A methionine on a loop between helices marks the binding site on STRDD12_00007, a UPF0342 protein from Streptococcus. The binder is a nanobody, numbered sequentially along its chain. Every structure and binding outcome here is computed, not measured.

Target sequence: MSVNVYDLANALERGLRQLPEYQAVKDAKAAIQADEAAQAILTEFLHLQEHFQQAMATGQMPTEADQSAMAAVSEKIEGNPLVKAYFDQQQRLGVYIQDIEGIIFKPLQELMQND

Starting nanobody: EVQLVESGGGLVQAGGSLRLSCAASGSIPSSYLMGWYRQAPGKQRVVVASIPNPYFRLYSNSVKGRFTISRDNAKNTVYLQMNSLKPEDTAVYYCWLEKKDGEQYWGQGTQVTVSS

A model of the two together, with the target as the first chain:
């Protein structure tokens, strides 16, 4: 009998939004948005990330000066509990998402195996 | 000095996934940049992804959104998760490490072949 895999995918999307890990990232982001110092640090990081990402897209590796700028903003992140918590929670959610991806791709991976 | 050993390459069909690992050993500096390059047959070695510090991840346009670079500092190991692979991704993948003074180290490479 047929299974509507799109309904299952939508149910999975709703379930992911209910994860404690998802809520933790959401709460951490809200805390940053309510704190001007934290918001300034995250904004600086995002601008640097975009700048270096654009350079990398054309094959340009970070220079010594670029690496120093990355280190400087990273110290600001480490020194701000709100921003640090956001990155820590984002990493934890990322691990959970990676696990889910593994489950979803398993049928395809098994078809590519010679066993 | 520093030795880099890649693993995880192989043959995979288009749309599939592979995870590359690169373990660094020897005299590991306190500050270094790591990344991945690849070299397709008859082409120059080009950058794929870089992880210059704990928060920044940089990708070439050709892999952005499909590849994820990560690093385990406790094991001095860098990973490249390659999803949605295309025949164009076929290449020898090299792990790369650069010290603050500019001295560079390269692994021996691992072959990734993506069949159509």
């Amino acid at each position: 009998m047929s299974v509507n895999v799109y309904d299952l995918a939508n149910a999975l999307e709703r379930g992911l939004r209910q994860l404690p890990e998802y809520q933790a990232v959401k709460d951490a982001k809200a805390a940053i948005q309510a704190d001007e110092a934290a918001q300034a640090i995250l904004t600086e990081f995002l601008h640097l990330q975009e700048h270096f990402q654009q350079a990398m897209a054309t094959g340009q590796m970070p220079t010594e000066a670029d690496q120093s700028a990355m280190a400087a903003v990273s110290e600001k992140i480490e020194g701000n509990p709100l921003v640090k918590a956001y990155f820590d929670q984002q990493q934890r959610l990322g691990v959970y998402i990676q696990d889910i991806e593994g489950i979803i791709f398993k049928p395809l991976q098994e078809l590519m195996q010679n066993d | 000095e520093v030795q880099l050993v890649e693993s995880g390459g192989g043959l995979v069909q288009a749309g599939g996934s592979l995870r590359l690992s690169c373990a660094a050993s020897g005299s590991i500096p306190s500050s270094y940049l790591m990344g991945w390059y690849r070299q397709a047959p008859g082409k120059q070695r080009v950058v794929v992804a870089s992880i210059p510090n704990p928060y920044f991840r940089l990708y070439s346009n050709s892999v952005k959104g499909r590849f994820t670079i990560s690093r385990d500092n406790a094991k001095n190991t860098v990973y490249l998760q390659m999803n949605s692979l295309k025949p164009e991704d076929t290449a020898v993948y090299y792990c790369w490490l650069e010290k603050k003074d500019g001295e560079q180290y390269w692994g021996q490479g691992t072959q990734v072949t993506v069949s159509s």

That methionine is the target's M61. Each round mutates the parent, the best nanobody so far, and is judged against it.

Problem: Would you keep the S50F/L58V variant or drop it?

Solution: Drop it; predicted binding suffers. In CDR2, F50 extends its reach from the target's M61 to M56 and P62, while V58 lets go of P62. Framework Y37 and V47 lose touch with the target's M61 and G59, respectively, so the ring may crowd that loop.

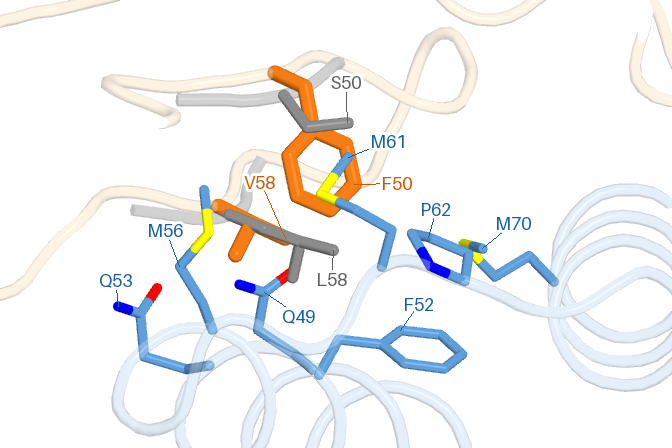
S50F/L58V near the target's M56, M61 and P62, with old side chains gray, new ones orange and target residues blue. These views use one predicted model apiece and draw its polar contacts as dashes; the text goes by what most predictions agree on, which may be fewer bonds.

Problem: Is P52F/Y55V bad news for binding?

Solution: Yes, modelled binding falls. In CDR2, the new phenylalanine adds contact with the target's A71. Valine, however, gives up the tyrosine's packing against target S74, I77 and E78 and its hydrogen bond to E78, plausibly the greater cost.

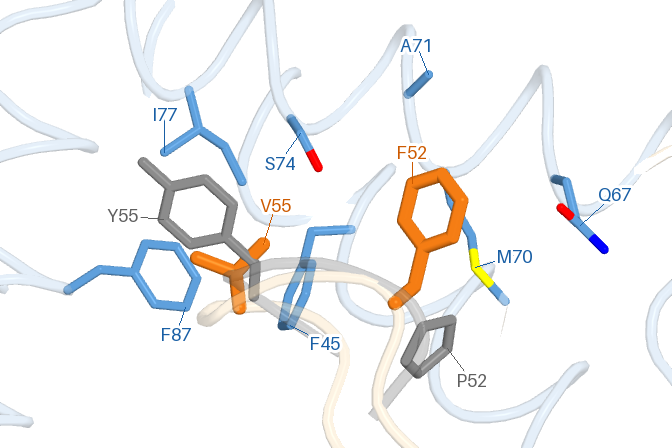
P52F/Y55V beside the target's F45, M70, A71 and I77.

Problem: What's the binding outcome of S50Y/F56Y/L58N?

Solution: A large predicted reduction. The nanobody shifts, and Y56 lacks the phenylalanine's contacts with target L48 and V73, perhaps because a hydroxyl suits that greasy patch poorly. Y50 leaves target M61, and N58 trades some packing for a hydrogen bond to the target's F52 backbone.

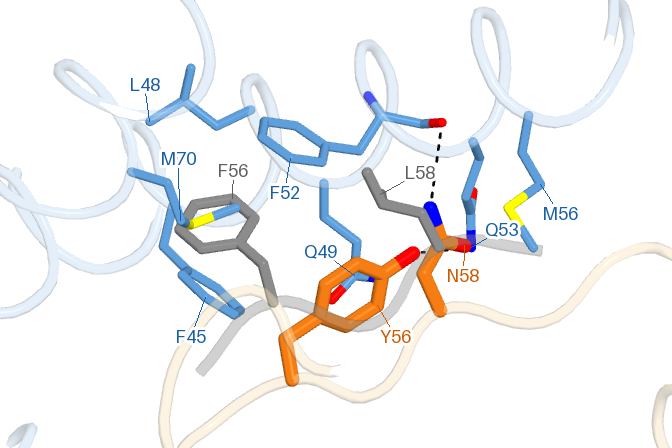
F56Y/L58N among the target's F45, L48, F52 and M56.

Problem: Does N53W/R57K/Y59L hurt binding?

Solution: Yes, badly, in the prediction. Binder N53 hydrogen-bonds to the target's S74 and M70 backbone, whereas tryptophan only grazes S74 and may be too bulky. K57 loses the backbone bond to target Q49, though L59 keeps the one to target Q53.

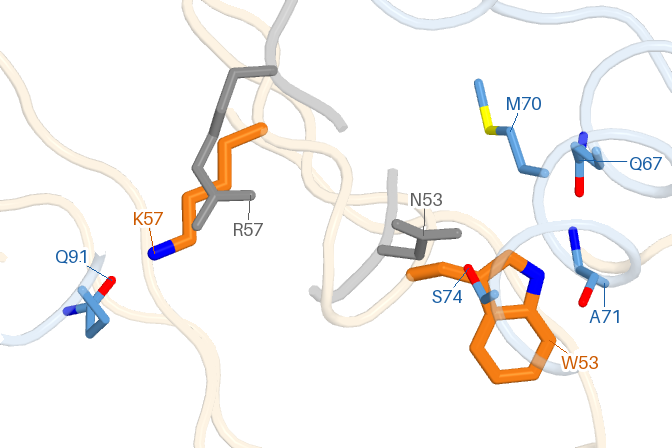
N53W/R57K with the target's M70, A71 and S74.

Problem: Is N53D/L58G a gain-of-affinity change?

Solution: Yes, predicted affinity improves, and this becomes the parent. D53 keeps the hydrogen bond to target S74. Glycine surrenders most of the leucine's packing, while binder P52 gains contact with target F52. The contacts alone don't explain the gain; glycine may let CDR2 settle more comfortably.

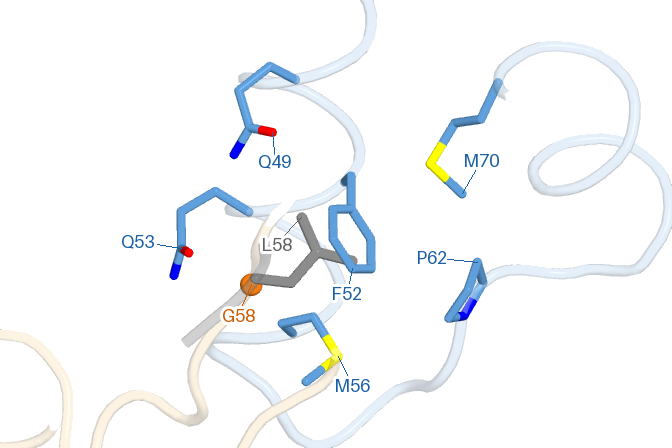
L58G opposite the target's F52, Q53 and M56.

Problem: Would you keep S50A/R57Y/G58P or drop it?

Solution: Drop it; predicted binding is far worse, with no reliable placement on the target. In the parent, S50 rests on target M56 and M61, and R57's backbone bonds to target Q49. Swapping flexible glycine for rigid proline could distort this stretch.

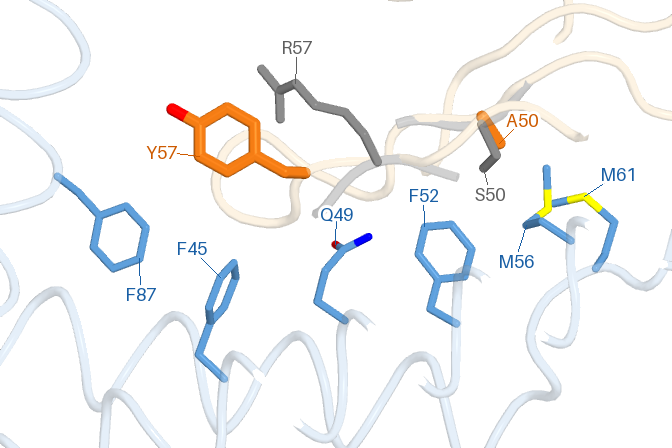
S50A/R57Y laid onto the parent's pose, near the target's Q49, M56 and M61.

Problem: Does S50R/R57S/W96E spell trouble for binding?

Solution: Yes, computed binding drops sharply and the pose moves. R50 still meets the target's M56 and M61, but S57 loses the bond to target Q49, and E96 in CDR3 abandons the tryptophan's packing on M61. Charges probably make poor neighbours for these methionines.

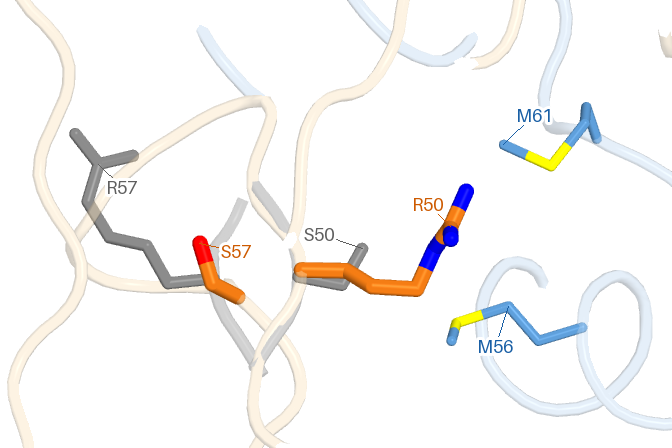
S50R/R57S by the target's M56 and M61, with the old binder laid onto the new pose.

Problem: How does binding fare with S50R/F56L/R57L?

Solution: It is predicted to be far weaker, and the pose is too uncertain to read contacts from. The parent's F56 nestles among target F45, L48, F52, M70 and V73, a space leucine may underfill. The arginine at 50 is also suspect.

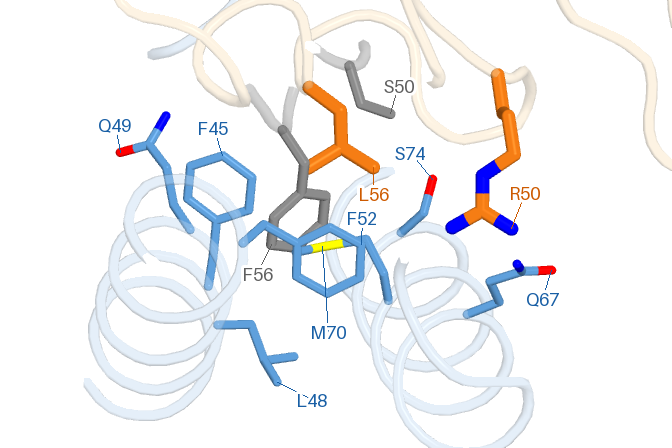
S50R/F56L with the target's F45, L48, F52 and M70.

Problem: Does L33P/D53Q/G58D harm binding?

Solution: Yes, severely, by prediction. P33 in CDR1 loses the leucine's contact with target Q67, and the longer Q53 lies against target M70 and A71 instead of bonding to S74. D58 gains a hydrogen bond to target Q49, but framework V47 comes away from the target's loop.

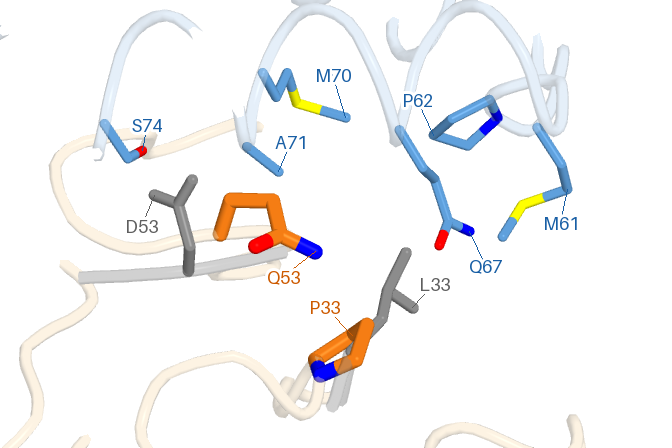
L33P/D53Q near the target's Q67, M70, A71 and S74.

Problem: Does L33F/G58E/Y59K raise affinity?

Solution: No, predicted affinity falls steeply, and no dependable pose emerges. The parent's L33 touches target Q67, and Y59's backbone bonds to target Q53 and A57. Glutamate at 58 would put a charge beside the target's F52 and M56, one possible cause.

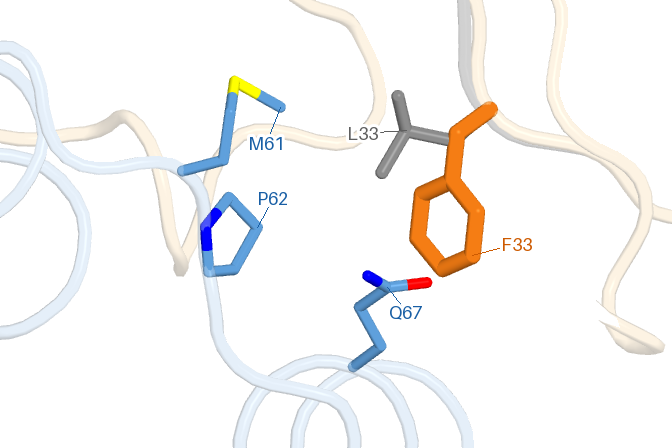
L33F laid onto the parent's pose, beside the target's M61, P62 and Q67.

Problem: Would you keep P52L/R57K/W96Y or drop it?

Solution: Keep it as the new parent; predicted binding improves. L52 stays on target M70 and exchanges target F52 for A71. K57 preserves the backbone bond to target Q49, Y96 still packs against M61, and binder E98 gains a hydrogen bond to target Q67. Leucine may fit this nonpolar spot better, though no mutation is isolated.

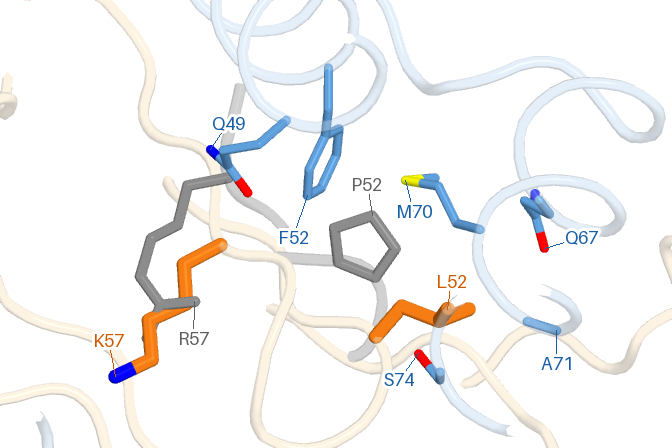
P52L/R57K with the target's Q49, M70 and A71.

Problem: Is P54R/E98R bad news for binding?

Solution: No, good news: modelled binding rises, and this becomes the parent. Where proline made no lasting contact, R54 forms salt bridges with the target's E78 and D88, despite the like-charged K84 nearby. In CDR3, R98 still bonds to target Q67, but also lies against E64 and hydrogen-bonds to the P62 and T63 backbone. Both arginines plausibly suit their acidic neighbours.

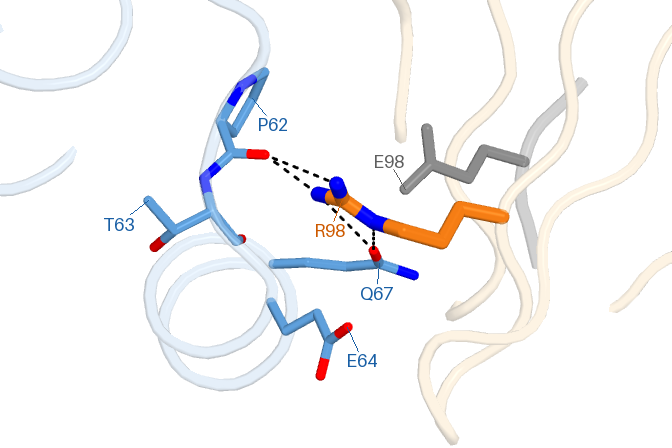
E98R alongside the target's P62, T63, E64 and Q67.

Problem: What's the binding outcome of S31N/K57I/K100E?

Solution: No meaningful predicted shift, so the parent stays. Binder positions 31 and 57 bond to target Q67 and Q53, respectively, through backbone atoms, which the new residues also supply. Position 100 only brushes Q67 with either charge.

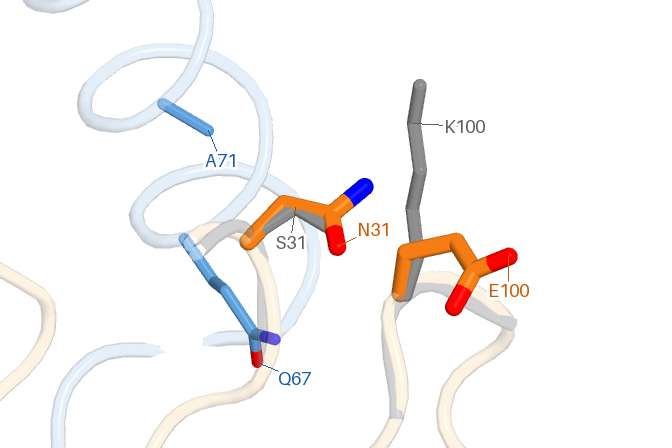
S31N/K100E near the target's Q67 and A71.

Problem: Does D53N/K57I/Y96W hurt binding?

Solution: No, computed binding is essentially unchanged, and the parent stands. Asparagine bonds to target S74 as aspartate does, I57 retains the backbone bond to target Q53, and either aromatic at 96 covers M61. These look like interchangeable options.

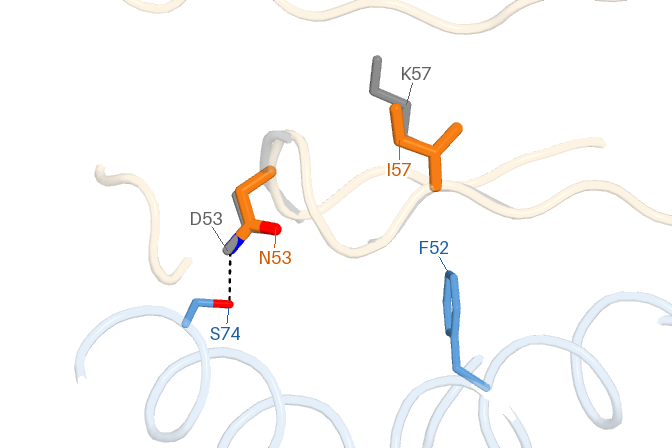
D53N/K57I with the target's F52 and S74.

Problem: Is R54S/F56W a gain-of-affinity change?

Solution: No, predicted affinity holds level, and the parent is retained. Serine forfeits the salt bridges to target E78 and D88. Tryptophan keeps the phenylalanine's packing and adds hydrogen bonds to the target's S74 and M70 backbone. The effects may cancel, or both may be small.

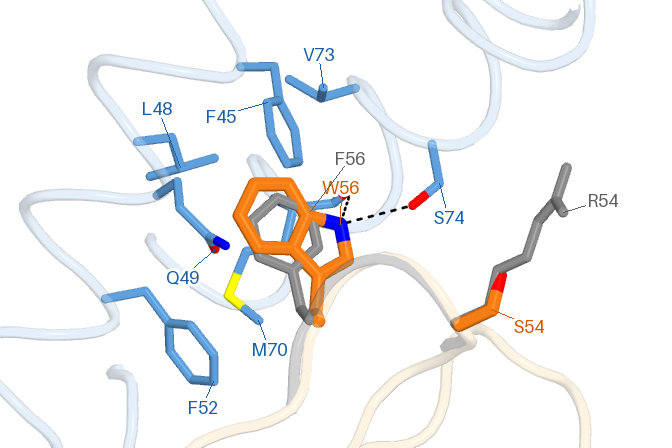
R54S/F56W among the target's F45, F52, M70 and S74.

Problem: Would you keep L33P/Y55N or drop it?

Solution: Drop it; predicted binding suffers greatly. P33 still touches target Q67 but leaves M61 and P62. N55 holds target F45 and I77 but loses S74, F87 and the hydrogen bonds to E78 and Q49. Both replacements seem too small to cover these surfaces.

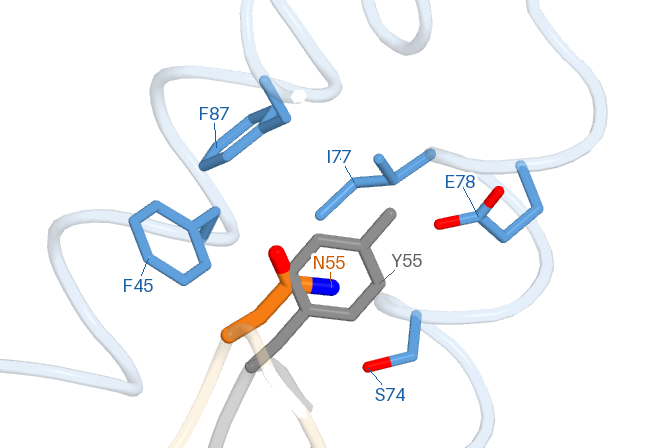
Y55N facing the target's F45, I77, E78 and F87.

The best design overall carries P52L/N53D/P54R/R57K/L58G/W96Y/E98R. It is predicted to bind far better than the starting nanobody, with a confidently modelled interface.

Final sequence: EVQLVESGGGLVQAGGSLRLSCAASGSIPSSYLMGWYRQAPGKQRVVVASILDRYFKGYSNSVKGRFTISRDNAKNTVYLQMNSLKPEDTAVYYCYLRKKDGEQYWGQGTQVTVSS

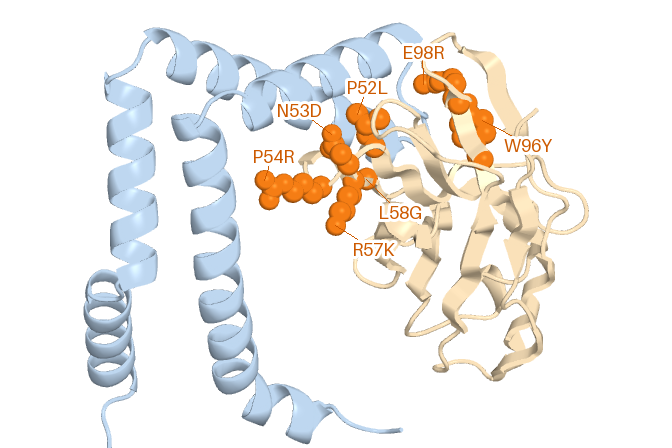
The final complex, with the target pale blue, the binder pale orange and side chains that differ from the start as orange spheres.

Since the mutations come in groups, the lessons for single positions are inferences. The predictions favor an aromatic core in CDR2: tyrosine at binder 55, spanning the target's F45, I77 and F87 and bonding to E78, and phenylalanine or tryptophan at 56, against target L48, F52, M70 and V73. Around the target's M61, they favor binder L33, Y37 and V47, serine at 50, and tyrosine or tryptophan at 96.

Elsewhere on the binder, the favored choices are leucine at 52, aspartate or asparagine at 53 to meet target S74, and glycine at 58. Arginine suits 98, by the target's loop and E64, and also 54, by target E78 and D88, though it appears replaceable there. Positions 31, 57 and 100 tolerate some variation. The predictions argue against bulk or charge at 50, longer side chains at 53, smaller ones at 55 or 56, proline at 33 or 58, and acids at 58 or 96.